Point mutations in a minibinder against a CheW-like protein

Target, a CheW-like domain-containing protein from an unclassified Alkalinema: MNRSSLLTASITRTPITLDVGYLRVTLPHQIQAVLPMSSVQEVIAHPIHHITAIPNMPVSVLGLMNRRSQLLWLVDLANLLGIGGLELNSQTQSIVILKHNSLLVGCAVSAVEGMVQLTPDEFQAVPNHVPSSLLPYLRGCVVREENLLLILNPNAILQSPVLQL

Starting binder, 65 residues: MKLVAKVEVDFLDDDEDVEELKDSAKRTARIILRWMLEKGEKKVKIKIEIDNGKLTIKIYEEEEQ

The site combined target strand residues Leu64, Leu71 and Trp73 with loops around Ile54 to Pro58, Ser69 and the C-terminal tail. The binder's helix lay across this largely hydrophobic surface, with its first strand alongside. All structures, and all judgments of whether binding rose, fell or held, were computed rather than measured. Each mutant was compared with the parent, the best design at that point, and only improvements were carried forward.

With Leu21Ala, the binder was predicted to hold the target far less avidly. Leu21, on the helix, had rested against target Ser69, whereas alanine made no lasting contact. The binder shifted, and its Glu16 lost a hydrogen bond to target Asn66. Leucine's bulk may have helped seat this end of the helix.

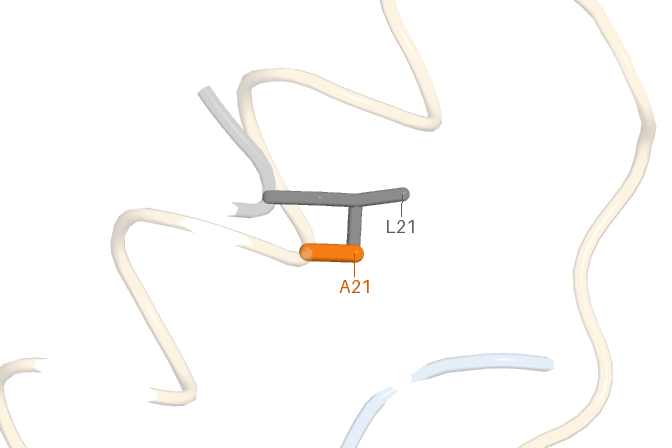
Leu21Ala, with the old binder laid onto the new pose, the old side chain gray and the new orange; target residues, blue in other close-ups, are too distant to appear. Throughout, dashed lines are the polar contacts of just the one model drawn; the description keeps to bonds found in a majority of the models.

The Ile31His mutant probably bound less strongly, according to the model. Histidine kept this helix position's packing against target Trp73 and Leu165 and added a hydrogen bond to Trp73, but binder Arg34 lost its bond to the target Gln164 backbone. A polar ring seemed to suit this greasy patch less than isoleucine did.

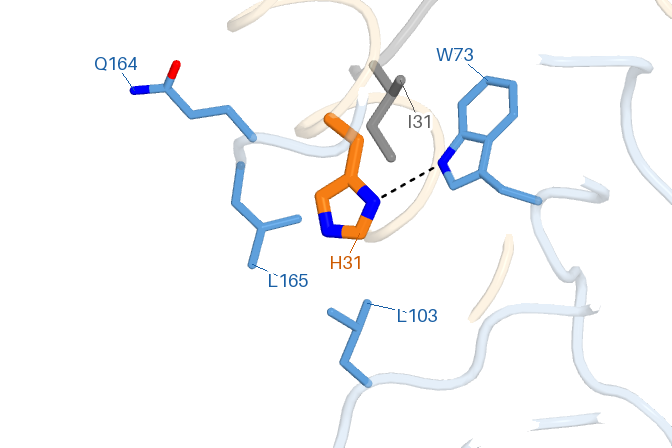
Ile31His with target Trp73, Leu103, Gln164 and Leu165.

For this binder, Trp35Tyr was predicted to hinder binding. On the helix, tyrosine still met target Asn56, Met57 and Pro58, but gave up tryptophan's contacts with Val61, Trp73 and Leu165 and its hydrogen bonds to Asn56 and Gln164. In this pose, the smaller ring apparently could not bridge the target's loop and tail.

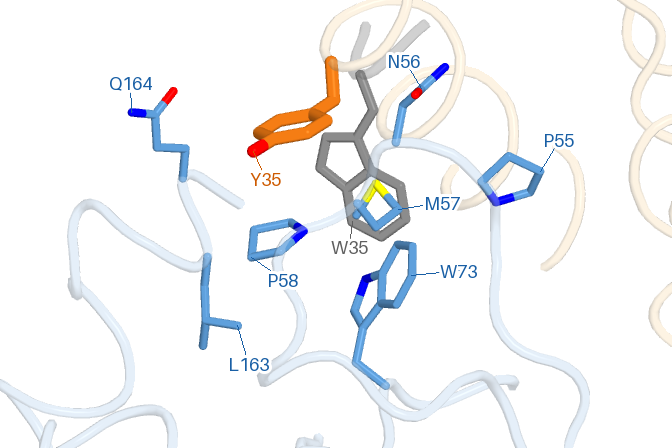
Trp35Tyr with target Pro55 to Pro58, Trp73, Leu163 and Gln164.

The computed binding outlook for Lys39His was likely negative. Neither side chain at this helix position held a stable target contact, so direct interactions did not explain the result. Elsewhere, binder Val9 left target Leu64 and Met65, and binder Ser24 lost its packing with target Leu71.

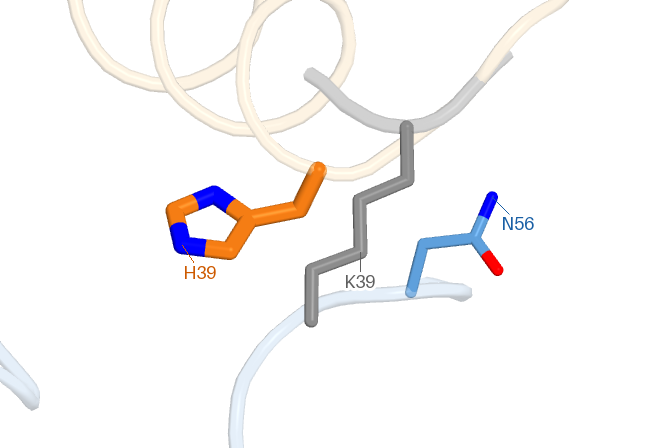
Lys39His with target Asn56.

The Ser24Gln mutant was expected to bind more tightly than the parent. Glutamine kept the helix's hydrogen bond to the target Leu71 backbone, though not serine's packing against Gln70 and Leu71. The binder moved, bringing its Val4, Val7 and Val9 against target Pro55, Thr52 and Ser69, respectively. The longer side chain may have preserved the bond while allowing a better fit, although Leu21Ala had gained those same strand contacts without benefit. Ser24Gln became the parent.

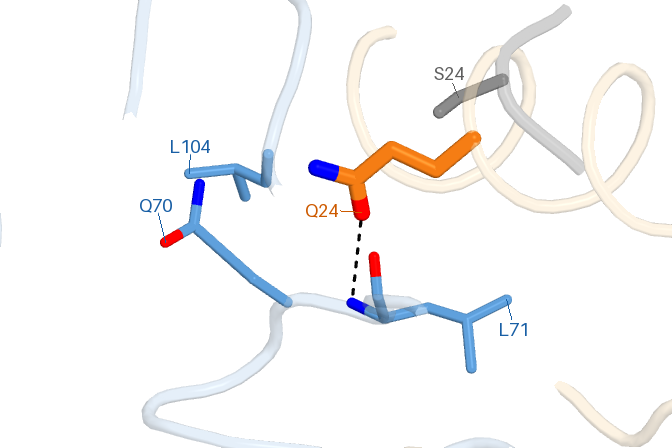
Ser24Gln with target Gln70, Leu71 and Leu104, the old binder laid onto the new pose.

With Leu21Ser, the modelled binder looked likely to bind far less avidly. Leucine had only grazed target Ser69, Gln70 and Leu71, and serine made no persistent contact. Such a large penalty, seen with alanine too, suggested that leucine supported the binder's own fold.

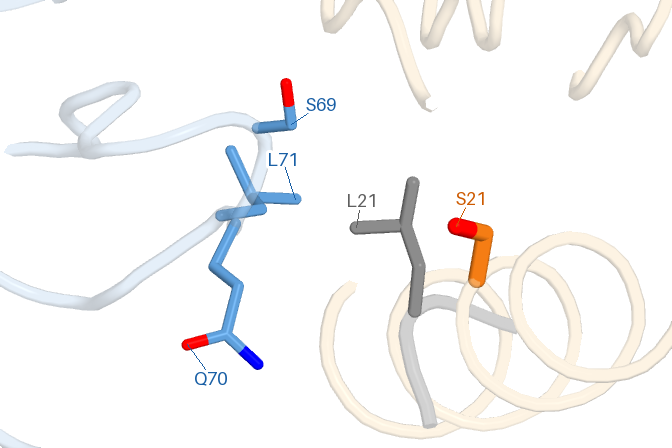
Leu21Ser with target Ser69, Gln70 and Leu71.

The Glu20Leu mutant probably bound about as strongly as the parent, by prediction. Glutamate on the helix had brushed target Ser102, and leucine merely brushed target Gln70, presumably burying too little surface to matter.

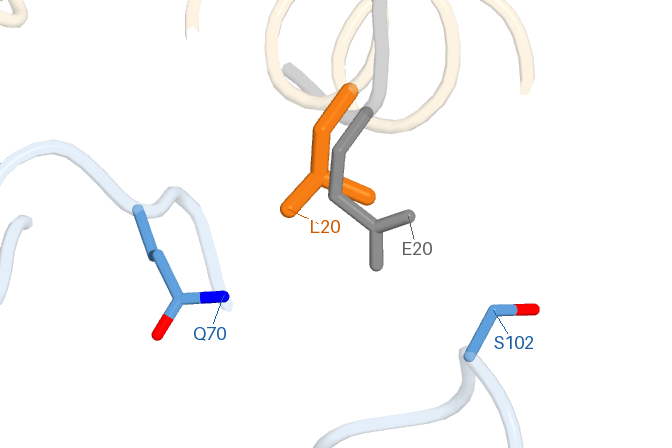
Glu20Leu with target Gln70 and Ser102.

For this binder, Ile59Phe greatly hindered predicted binding. Isoleucine on the third strand had leaned on target Ile54. Phenylalanine lost that contact, and binder Arg30 came away from target Leu165. The larger, flat ring perhaps did not fit where the branched chain had sat.

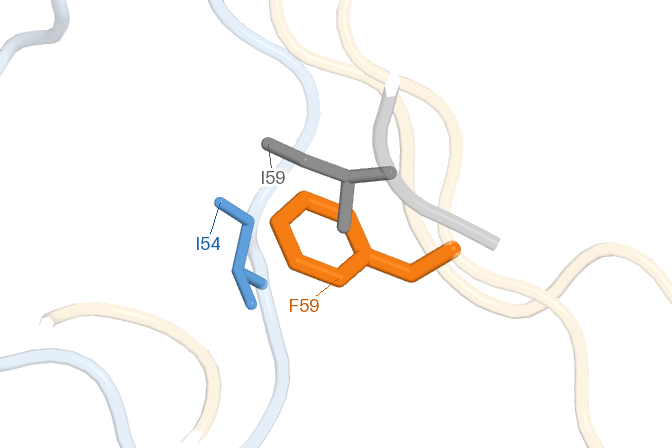
Ile59Phe with target Ile54.

For Ala5Leu, the modelled binding outlook was strongly negative. Alanine on the first strand had skimmed target Thr52 to Pro55, while leucine only grazed Pro55. Binder Val4, Arg30 and Ile31 lost their packing with target Pro55, Leu165 and Leu163, respectively. There seemed to be little room for added bulk beside this loop.

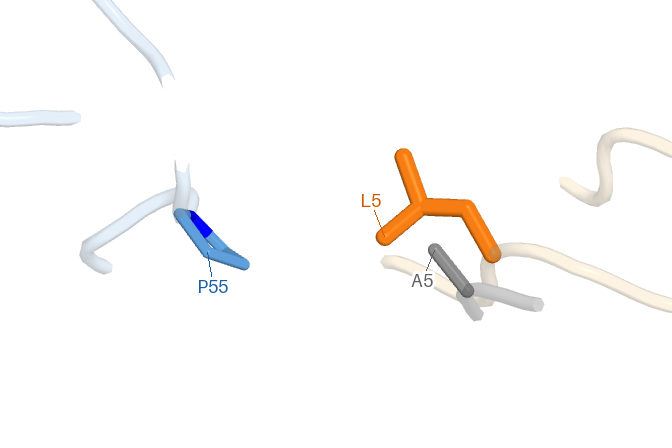
Ala5Leu with target Pro55, the old binder laid onto the new pose.

The Ala5Pro mutant was expected to bind far less tightly than the parent. It could not be placed reliably on the target, so its contacts were unknown. Proline lacks a backbone NH and restricts backbone geometry, and may have disrupted the strand.

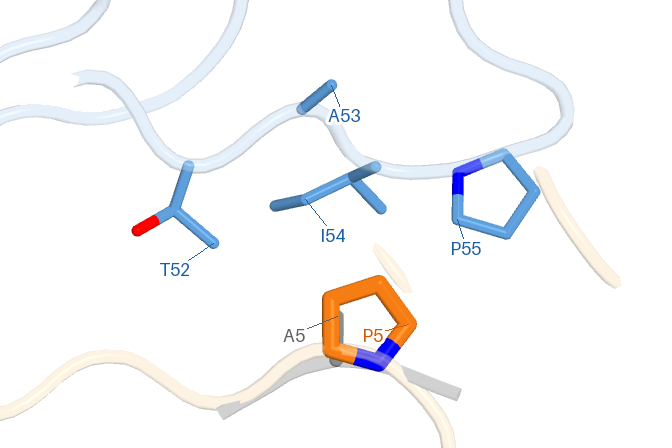
Ala5Pro with target Thr52, Ala53, Ile54 and Pro55.

With Glu20Arg, the binder was predicted to bind much as before. Where glutamate had scarcely reached target Ser102, arginine hydrogen-bonded to target Gln70 and the Ser69 backbone, and binder Gln24 also bonded to Gln70. These bonds may have done little more than replace bonds to water. Glu20 stayed.

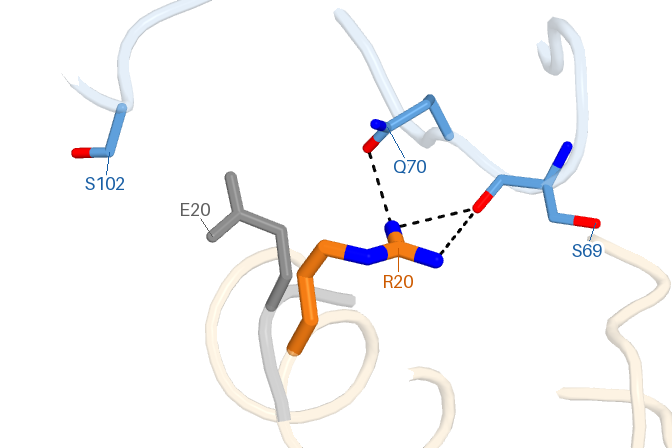
Glu20Arg with target Ser69, Gln70 and Ser102.

The Val9Thr mutant probably bound less strongly, as modelled. Threonine on the first strand kept valine's contacts with target Asn66 and Ser69 but lost Leu71. The two side chains are similar in shape, so the likely cost was a hydroxyl replacing a methyl beside that leucine.

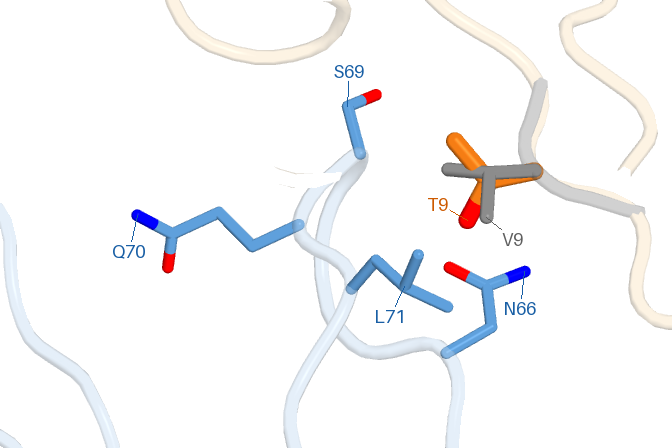
Val9Thr with target Asn66, Ser69, Gln70 and Leu71.

For this binder, Phe11Asn was computed to hinder binding. Both residues at this loop position made only glancing contact with target Ser69, which left the loss unexplained by the interface.

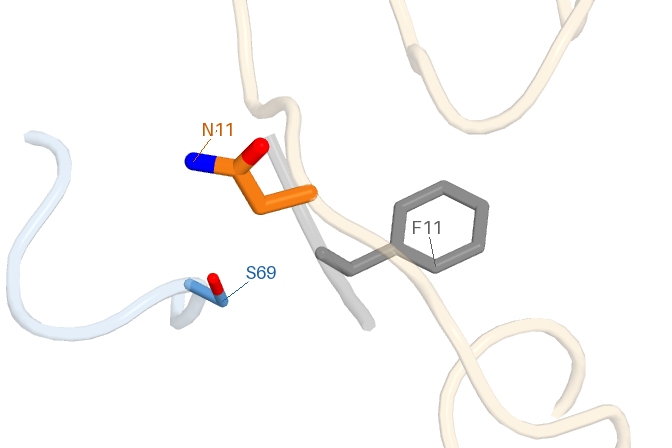
Phe11Asn with target Ser69.

The predicted binding outlook for Thr28Ala was likely positive. Threonine, in the middle of the helix, had faced target Leu64, Leu71 and Trp73. Alanine kept Leu64 and Trp73, while binder Gln24 took up packing against target Leu71. Removing a branched, polar side chain plausibly let the helix settle better on this hydrophobic patch. Ser24Gln+Thr28Ala became the parent.

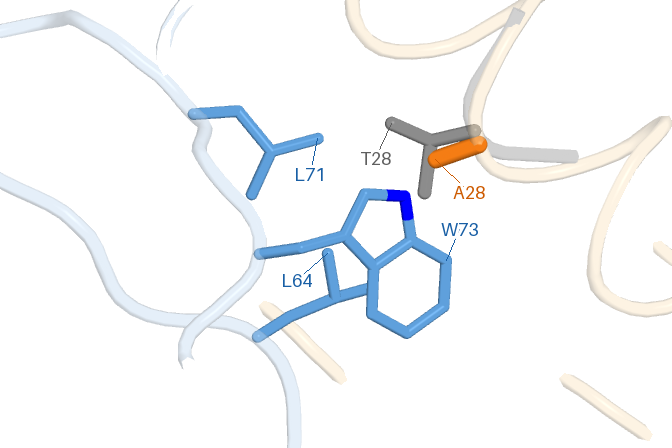
Thr28Ala with target Leu64, Leu71 and Trp73.

Trp35Tyr, made on this background, was expected to bind about as well as the parent. Both rings lay against target Met57, Pro58 and Val162 and hydrogen-bonded to the Val162 backbone. Tryptophan no longer reached target Trp73 and Leu165 as it had at the start, which may explain why tyrosine now sufficed. Trp35 stayed.

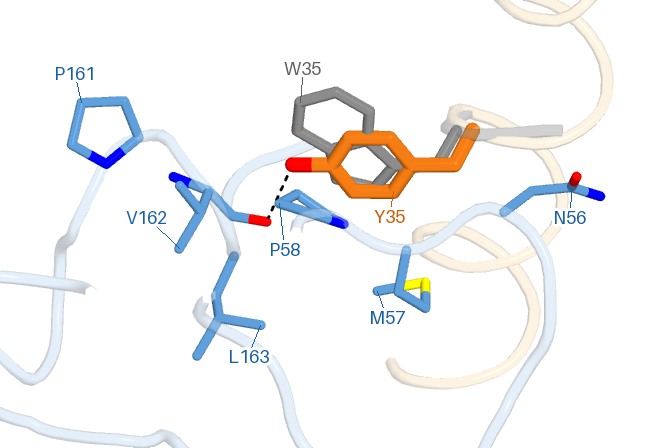
Trp35Tyr with target Asn56 to Pro58 and Pro161 to Leu163.

With Arg34Leu, the binder was predicted to bind far less avidly. Arginine had reached from the helix to hydrogen-bond with the backbone of target Pro161 and Gln164, whereas leucine, with no side-chain donor, found no stable contact. Binder Arg27 and Arg30 also let go of target Leu163 and Leu165, suggesting that Arg34 helped hold the whole tail in place.

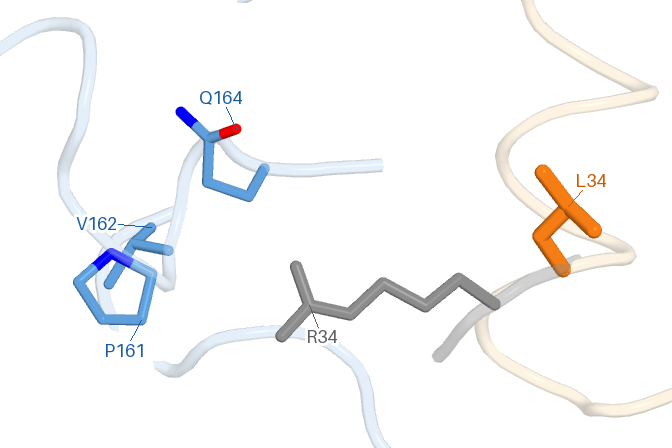
Arg34Leu with target Pro161, Val162 and Gln164.

The best design was Ser24Gln+Thr28Ala, with a confidently modelled interface and better predicted binding than the start: MKLVAKVEVDFLDDDEDVEELKDQAKRAARIILRWMLEKGEKKVKIKIEIDNGKLTIKIYEEEEQ

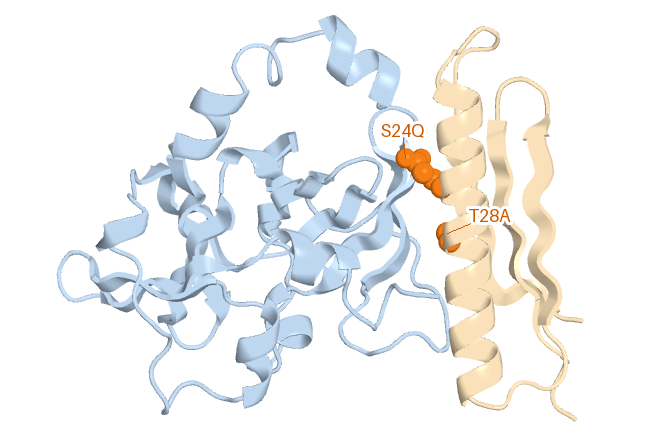
The final complex, target pale blue and binder pale orange, with the Ser24Gln and Thr28Ala side chains as orange spheres.

Overall, the predictions favored a helix with a nonpolar face over target Leu64 and Trp73, using a small alanine at binder position 28 and isoleucine rather than histidine at 31. They favored polar side chains that reached the target backbone, with binder Gln24 bonding to Leu71 and binder Arg34 to the tail. An aromatic ring at binder position 35 covered target Met57 and Pro58, with tyrosine matching tryptophan only in the later background. On the binder's strands, the preferred residues were the aliphatic Val9 against target Leu71, Ile59 against target Ile54, and the compact Ala5 beside the target's Pro55 loop. Binder Leu21, Phe11 and Lys39 were worth keeping despite little direct contact when tested, while position 20 accepted acidic, basic or hydrophobic side chains alike. The predictions weighed most heavily against shrinking binder Leu21, placing bulk or proline at 5, putting phenylalanine at 59, and removing the hydrogen-bond donors at 34.